Researcher: The target is an LEA type 2 family protein from Gammaproteobacteria, possibly one domain of it: MINSHPVEVKLESLEFVKANPFEQRFKLNINIKNSQSKKLYVRTLDYKVLLNGIEISTGEEPIWQDIPAFSTQQFDIVVSTNIWGELKPIVNSIKDTREVNYYFTGNLMTGSLLNQRISYVRHSGTLTPDQLPMKKIQRLQKLAPTLNF

The starting design is a 67-residue minibinder: MKTKYEQTIDRLIAAYAVFEDAYDRYYEAKKRGASKEEMARLMKELTEAVETFIKILVELIREAINS

This is the structural model for those sequences.
Amino acid sequence: MINSHPVEVKLESLEFVKANPFEQRFKLNINIKNSQSKKLYVRTLDYKVLLNGIEISTGEEPIWQDIPAFSTQQFDIVVSTNIWGELKPIVNSIKDTREVNYYFTGNLMTGSLLNQRISYVRHSGTLTPDQLPMKKIQRLQKLAPTLNF
Amino acid sequence: MKTKYEQTIDRLIAAYAVFEDAYDRYYEAKKRGASKEEMARLMKELTEAVETFIKILVELIREAINS
Repeated sequence: MINSHPVEVKLESLEFVKANPFEQRFKLNINIKNSQSKKLYVRTLDYKVLLNGIEISTGEEPIWQDIPAFSTQQFDIVVSTNIWGELKPIVNSIKDTREVNYYFTGNLMTGSLLNQRISYVRHSGTLTPDQLPMKKIQRLQKLAPTLNF
Repeated sequence: MKTKYEQTIDRLIAAYAVFEDAYDRYYEAKKRGASKEEMARLMKELTEAVETFIKILVELIREAINS
């Protein structure tokens, strides 16, 4: 039996670049894993980053690179946002729950021999059970499904 | 008990309060028509508060990713 997600997108890290009241700039380190036996040509990555179910960043990034069969490539994406509408709800959620869950999804737009676009959505969240009570994990899991499209 | 993760949450909340205060001071001065020099000083303070808050937020997200 073969179970596979032939293409996976993960957020590996996030770095500060710049911040002022009008622009907040971050660097996303994105991991794209091609588990197929054929080369994957990636045109663009559409991404969303959420904290506690609240969107903090979204965009479309041109990649235009080949990812060899059975390989993983990393990409740095510098994103800019204006945080005025998003930060207050995020901070209020953190105040209320004392929890932070990140959530990253990525849709790849790829070219294939069949001219099909393959959209791949990957949820990427890491919580150490020793750091958070199980009740808080269950509440976050309920919120995350309602915000995934 | 406070982990480094929870301590970073406390720092984030405190930094957000500093940001809100700086924002309020800027807005109130703008409403009363404060001088160009006062508005520039308040914008600098607001910018520093935003920068501090965002740096802590990034640190917290990185801790969540690595945990």

Where do they meet?

Modeller: The binder's first helix lies along the target's helix around Trp84 to Lys95. Its second runs beside the target's Leu11 to Phe26 and reaches Val100 and Tyr102. Every structure and binding effect here is a computational prediction, not a measurement. Edits are always to the binder, and three-letter residue names are the target's unless I say otherwise.

Researcher: Do threonine 47 to lysine and alanine 64 to glycine together push affinity up or down?

Modeller: Down, by prediction, so the starting design stays. Lysine keeps threonine's contact with Pro21 but loses Asn20, while position 64 only grazes the target either way. Glycine may also destabilize the helix, but neither edit can be blamed alone.

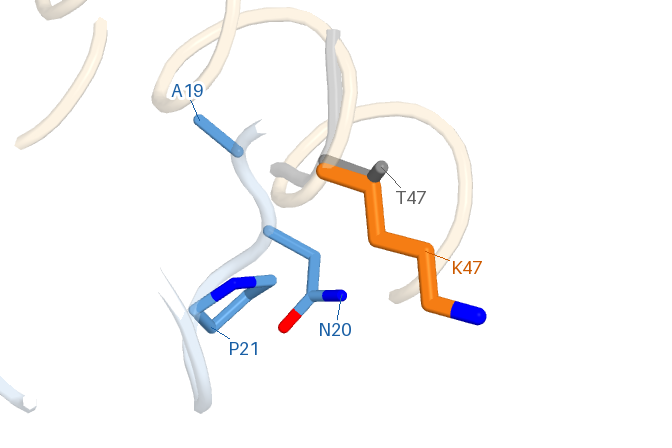
Threonine 47 to lysine near Asn20 and Pro21, with the old side chain gray, the new one orange and target residues blue. Only one of the repeated predictions is pictured each time, with dashes for its possible hydrogen bonds; the description keeps to bonds found in a majority of the models.

Researcher: I'm thinking about arginine 62 to asparagine with glutamate 63 to leucine. Worth it?

Modeller: Probably, yes. A gain in binding is predicted. Asparagine rests against Leu14, as arginine does, and adds a hydrogen bond to its backbone. Leucine brushes Leu127, where glutamate has no lasting contact. Either could contribute, and this mutant becomes the best design so far.

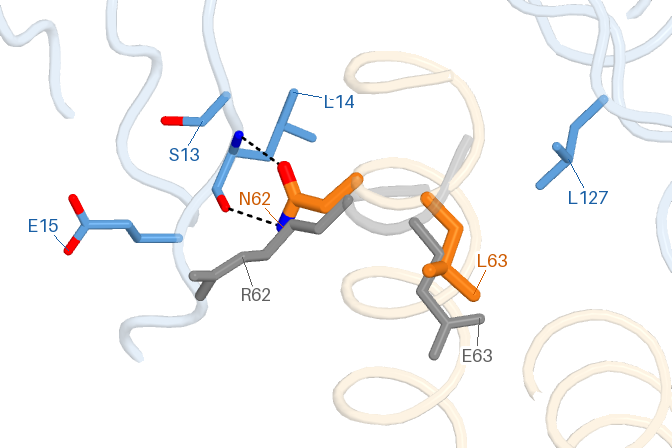
Arginine 62 to asparagine and glutamate 63 to leucine, with the target's Leu14 and Leu127.

Researcher: Would leucine 12 to valine hurt the binder's grip?

Modeller: No, predicted binding holds steady. Leucine only skims Ile94 and valine makes no consistent contact, so there seems little to lose. Leucine stays.

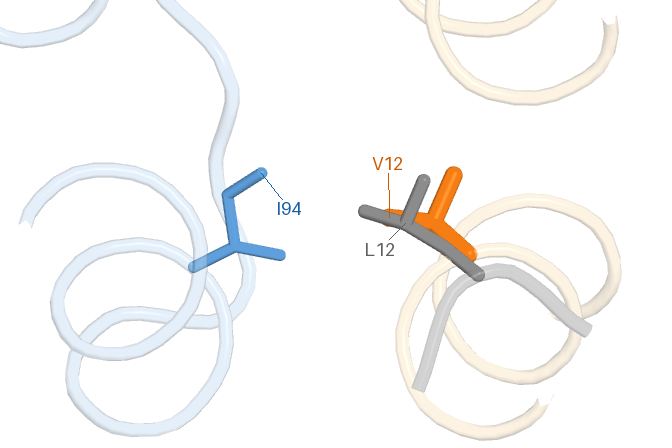
Leucine 12 to valine, with the target's Ile94.

Researcher: Assume valine 58 to methionine and leucine 63 to glutamine are introduced. Is binding predicted to drop?

Modeller: Yes, it is predicted to drop, and neither is kept. Valine nestles among Leu14, Glu15, Phe16 and Phe26, whereas methionine retains only Leu14 and Phe26. Position 63 still grazes Leu127. A compact side chain may fit better at 58, though glutamine could share the blame.

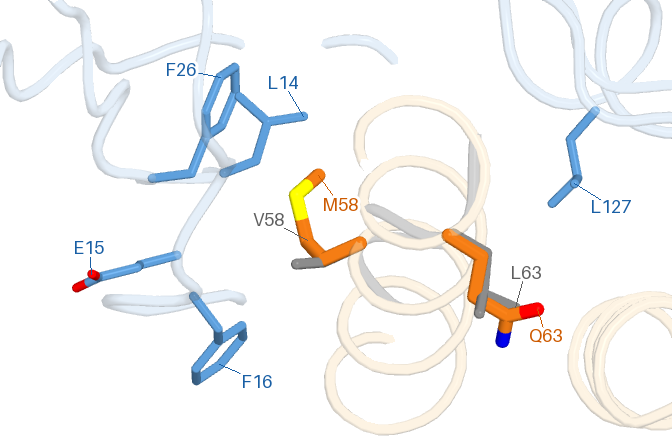
Valine 58 to methionine and leucine 63 to glutamine, with the target's Leu14, Phe16, Phe26 and Leu127.

Researcher: Which way do tyrosine 5 to phenylalanine and asparagine 62 to serine move affinity?

Modeller: Neither way, the prediction suggests. Phenylalanine gives up tyrosine's hydrogen bonds to the backbones of Arg98, Val100 and Leu127, but still lies against Leu127 to Pro129 and also packs against Glu99 and Val100. Serine preserves the bond to Leu14. The new packing may offset the losses; neither edit is adopted.

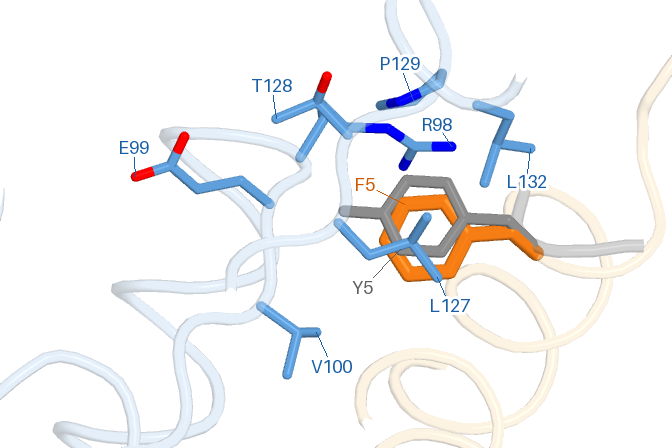
Tyrosine 5 to phenylalanine, with the target's Arg98 to Val100 and Leu127 to Pro129.

Researcher: Is leucine 57 to tyrosine worthwhile, along with asparagine 62 to arginine?

Modeller: Probably not; binding is predicted to fall, so both are dropped. Tyrosine trades light contact with nonpolar Leu51 and Ile83 for a hydrogen bond to Asn52. Arginine keeps the Leu14 backbone bond, while the binder's Ile65 loses Glu12. The ring may be too bulky or polar here, but undoing the earlier edit at 62 could also matter.

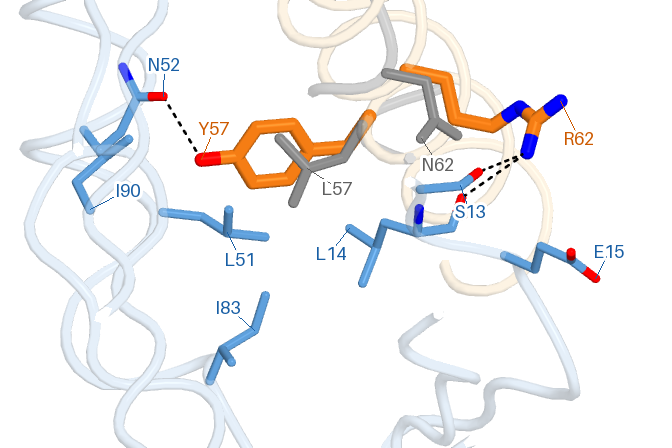
Leucine 57 to tyrosine and asparagine 62 to arginine, with the target's Leu14, Leu51, Asn52 and Ile83.

Researcher: Would the alanine 64 to phenylalanine mutant hold the target less well?

Modeller: Yes, weaker binding is expected. Alanine sits against Tyr102, and phenylalanine meets Val100 instead. I infer that this spot has little room for a ring. Alanine stays.

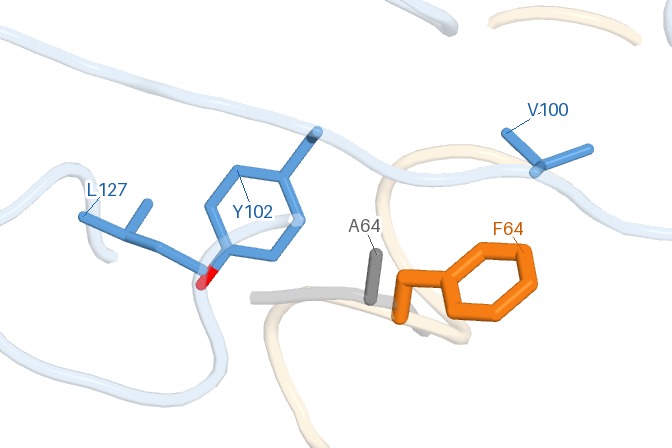
Alanine 64 to phenylalanine, with the target's Val100 and Tyr102.

Researcher: Suppose we change tyrosine 23 to glutamate. Does predicted binding drop?

Modeller: No, it is predicted to stay level. Both side chains touch Trp84, and glutamate adds a hydrogen bond to it. However, the binder's Val50 loses Ala19 and Pro21, perhaps cancelling any benefit. Tyrosine remains.

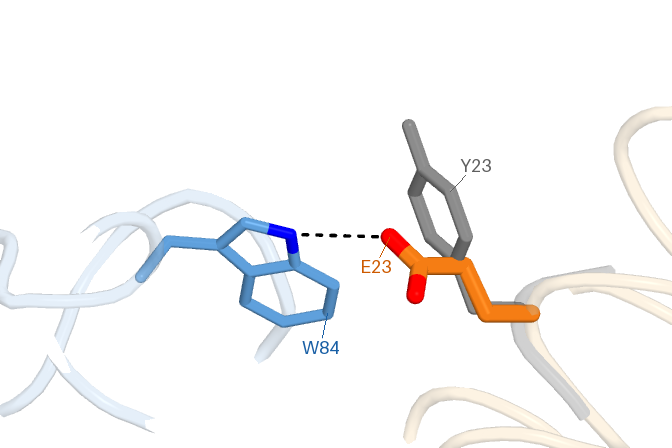
Tyrosine 23 to glutamate, with the target's Trp84.

Researcher: I'd welcome your opinion on isoleucine 61 to glutamate. Affinity up or down?

Modeller: Down, as modelled, so isoleucine stays. It contacts both Leu14 and Leu51, while glutamate keeps only Leu14. Placing a charge among leucines probably costs hydration with little in return.

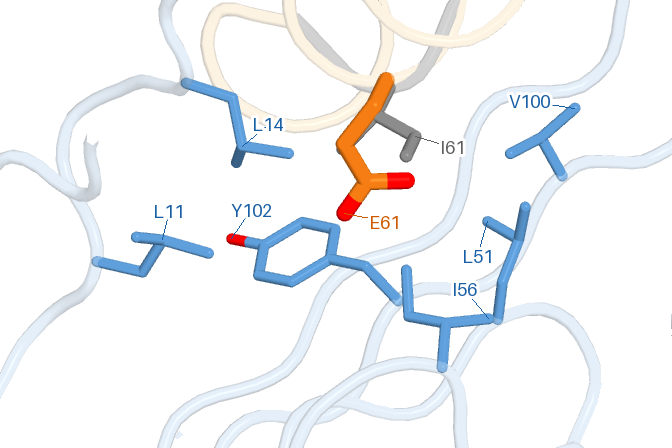
Isoleucine 61 to glutamate, with the target's Leu14, Leu51, Ile56 and Tyr102.

Researcher: How about glutamate 51 to leucine with leucine 60 to phenylalanine? Worth making?

Modeller: Probably not; binding is predicted to fall sharply, and neither is kept. Position 51 still touches Phe16, position 60 still touches Val100, and the binder's Glu20 even gains a salt bridge to Lys88. These contacts don't explain the loss.

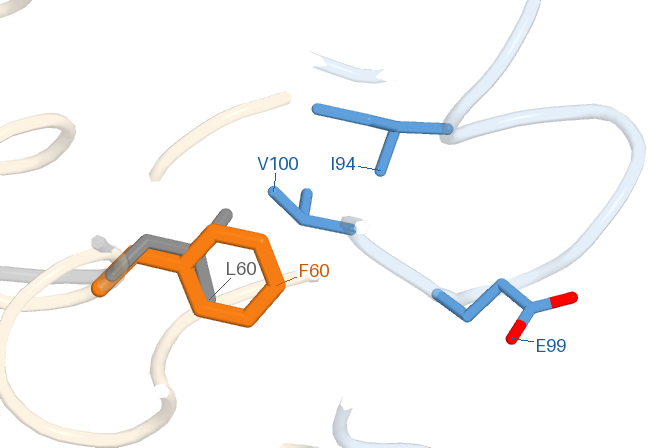
Leucine 60 to phenylalanine, with the target's Ile94, Glu99 and Val100.

Researcher: Would glutamate 6 to arginine plus lysine 55 to arginine loosen the grip?

Modeller: No, computed binding is about the same. Position 6 exchanges contact with Pro129 for a faint touch on Arg98, and position 55 stays against Phe16, plausibly because lysine and arginine offer similar carbon stems. Neither is carried forward.

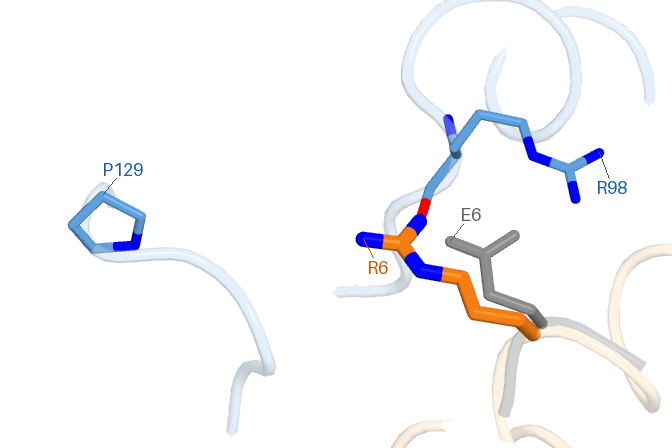
Glutamate 6 to arginine, with the target's Arg98 and Pro129.

Researcher: Assume isoleucine 61 to lysine is introduced. Is a drop predicted?

Modeller: Yes, a large drop is predicted. The packing against Leu14 and Leu51 disappears and the binder shifts, with the backbone at 61 now hydrogen bonding to that of Thr128. The binder's Asn62 loses its bond to Leu14, and its Ala64 leaves Tyr102. This nonpolar patch appears to disfavor either charge, so isoleucine stays.

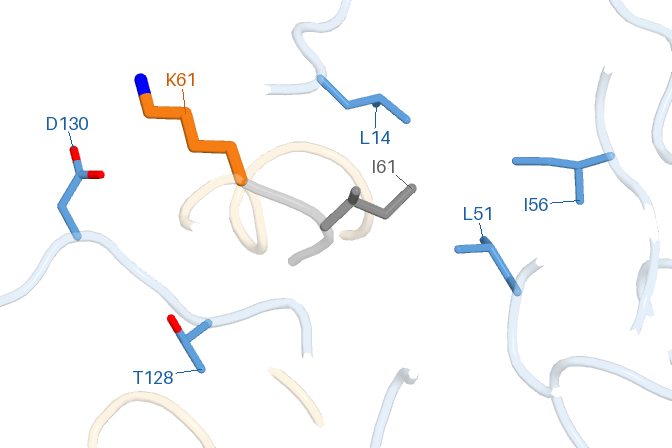
Isoleucine 61 to lysine, with the target's Leu14, Leu51 and Thr128.

Researcher: Do tyrosine 16 to phenylalanine and isoleucine 54 to alanine raise or lower affinity?

Modeller: Neither, by prediction. Phenylalanine keeps tyrosine's contacts with Leu87, Lys88 and Val91. Alanine holds Phe16 but loses Ala19, Gln24 and Phe26. A new salt bridge from the binder's Glu20 to Lys88 might compensate. The best design so far is unchanged.

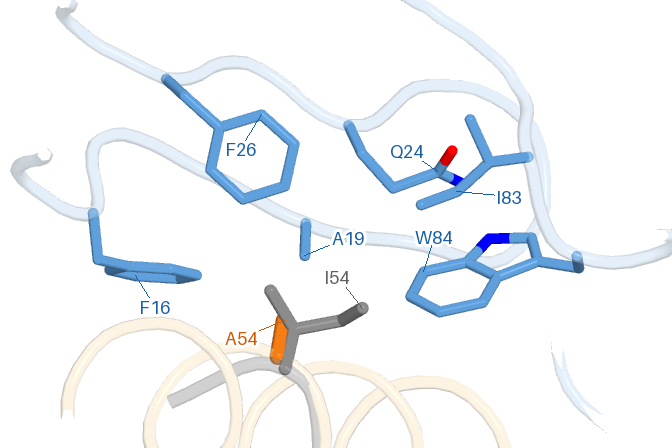
Isoleucine 54 to alanine, with the target's Phe16, Ala19, Gln24 and Phe26.

Researcher: I'm considering tyrosine 5 to leucine. Worth it?

Modeller: Not for binding; no real change is expected, and tyrosine stays. Leucine loses the backbone hydrogen bonds and the packing along Leu127 to Pro129, with nothing steady in their place. Position 5 therefore seems to contribute less than its contacts suggest.

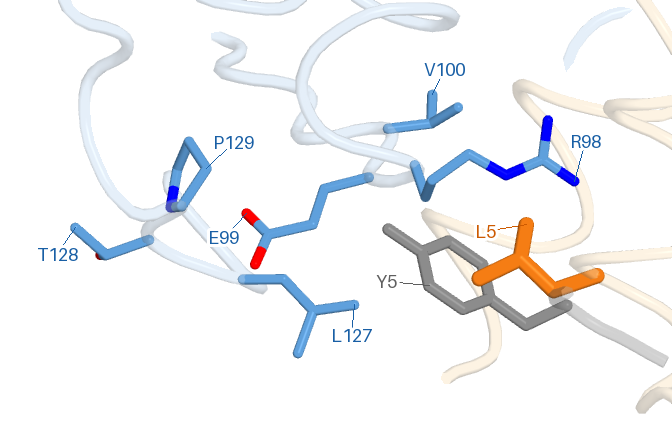
Tyrosine 5 to leucine, with the target's Arg98, Val100 and Leu127 to Pro129.

Researcher: Would valine 50 to leucine hurt the binder's hold?

Modeller: No, it is predicted to improve it. Leucine touches the same Ala19, Asn20, Pro21 and Trp84, and may fill the space between them better. Nearby, the binder's Leu46 gains Trp84 and its Glu51 gains Ala19, although its Met43, Thr47 and Ile54 lose some contact. This mutant is now the best design so far.

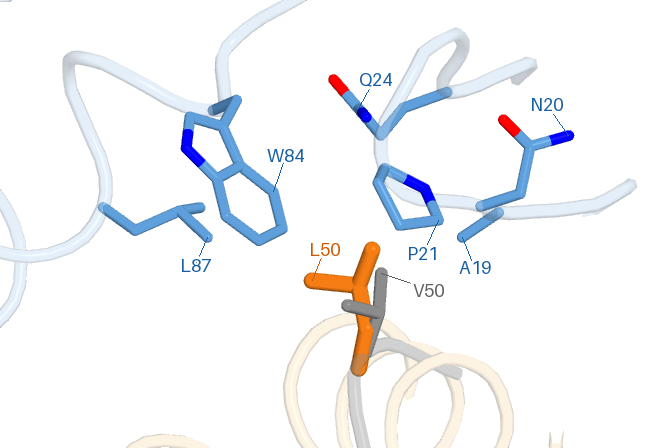
Valine 50 to leucine, with the target's Ala19, Asn20, Pro21 and Trp84.

Researcher: Suppose isoleucine 9 to arginine comes with phenylalanine 53 to tyrosine. Does binding fall?

Modeller: No, it is predicted to rise, and both edits are carried forward. Tyrosine keeps the ring against Leu87 and Val91 and adds a hydrogen bond to the Leu87 backbone. Position 9 keeps Ile94 but loses Arg98, which also loses its salt bridge to the binder's Asp10. The new hydrogen bond is a plausible cause, but no mutant separates the edits.

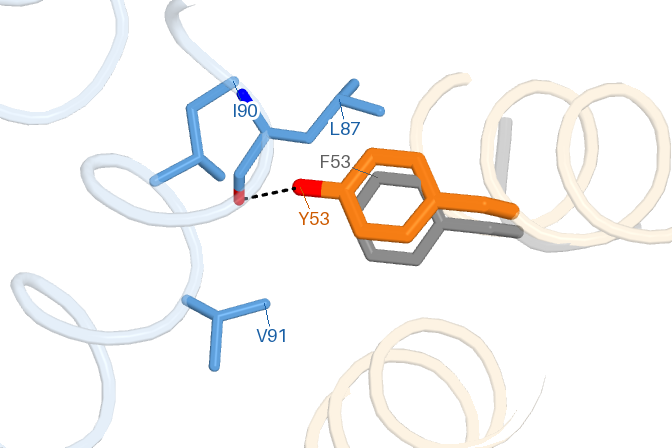
Phenylalanine 53 to tyrosine, with the target's Leu87, Ile90 and Val91.

Researcher: What is your view of phenylalanine 19 to tryptophan with isoleucine 54 to serine, up or down?

Modeller: Predicted affinity goes down, so neither is kept. Tryptophan retains Trp84 and Leu87. Serine keeps Phe16 but loses Ala19, Gln24, Phe26 and Ile83. Since alanine at 54 is tolerated in another pairing, lost bulk alone may not explain this; serine's polarity or tryptophan's size could matter.

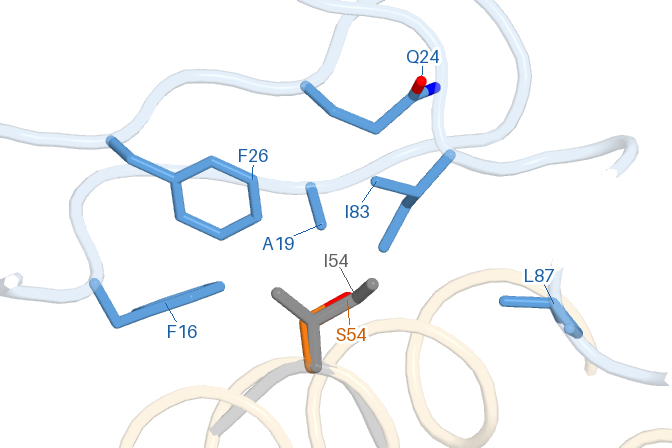
Isoleucine 54 to serine, with the target's Phe16, Ala19, Gln24, Phe26 and Ile83.

Researcher: Is phenylalanine 19 to threonine worth making?

Modeller: Not for binding, which is expected to stay level. Threonine only brushes Trp84 and Leu87, where the ring packs, while the binder's Met43 and Leu46 pick up Pro21. The ring seems dispensable, though it stays.

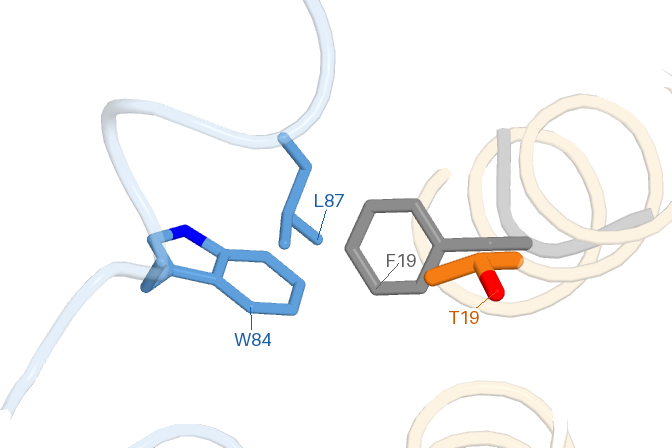
Phenylalanine 19 to threonine, with the target's Trp84 and Leu87.

Researcher: Would lysine 55 to glutamate weaken the grip?

Modeller: No, modelled binding holds steady, and lysine remains. Both lie against Phe16, suggesting that this contact depends little on charge.

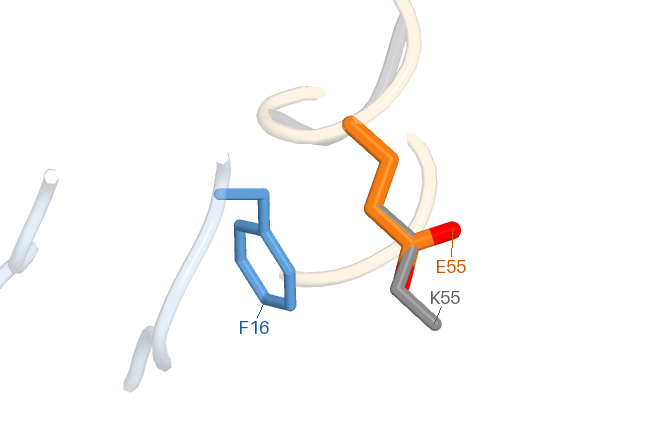
Lysine 55 to glutamate, with the target's Phe16.

Researcher: Which design comes out best overall?

Modeller: The one combining isoleucine 9 to arginine, valine 50 to leucine, phenylalanine 53 to tyrosine, arginine 62 to asparagine and glutamate 63 to leucine: MKTKYEQTRDRLIAAYAVFEDAYDRYYEAKKRGASKEEMARLMKELTEALETYIKILVELINLAINS

Its predicted binding is far better than the starting design's, and its interface is modelled with confidence.

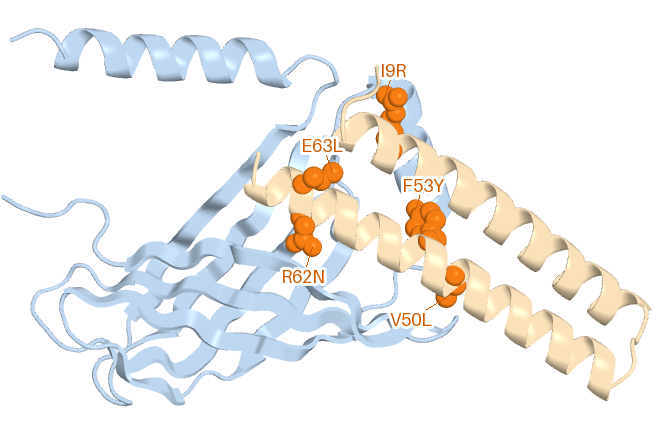
The final complex, with the target pale blue, the binder pale orange and side chains that differ from the start as orange spheres.

Researcher: So what does this target want from a binder?

Modeller: The predictions favor a largely nonpolar face on the binder's second helix. The clearest evidence supports leucine at 50, between Pro21 and Trp84, isoleucine at 61, against Leu14 and Leu51, and a small alanine at 64, beside Tyr102. Paired edits give less certain support to tyrosine at 53 and asparagine at 62, both hydrogen bonding to target backbone, along with their respective partners, arginine at 9 and leucine at 63. They also favor keeping leucine at 57 and valine at 58. Binder positions 5, 12, 19, 23 and 55 appear more forgiving.

The predictions argue against a charge at 61, especially lysine, and a large ring at 64. Leucine at 51 combined with phenylalanine at 60 is strongly disfavored, and serine at 54 combined with tryptophan at 19 is also best avoided.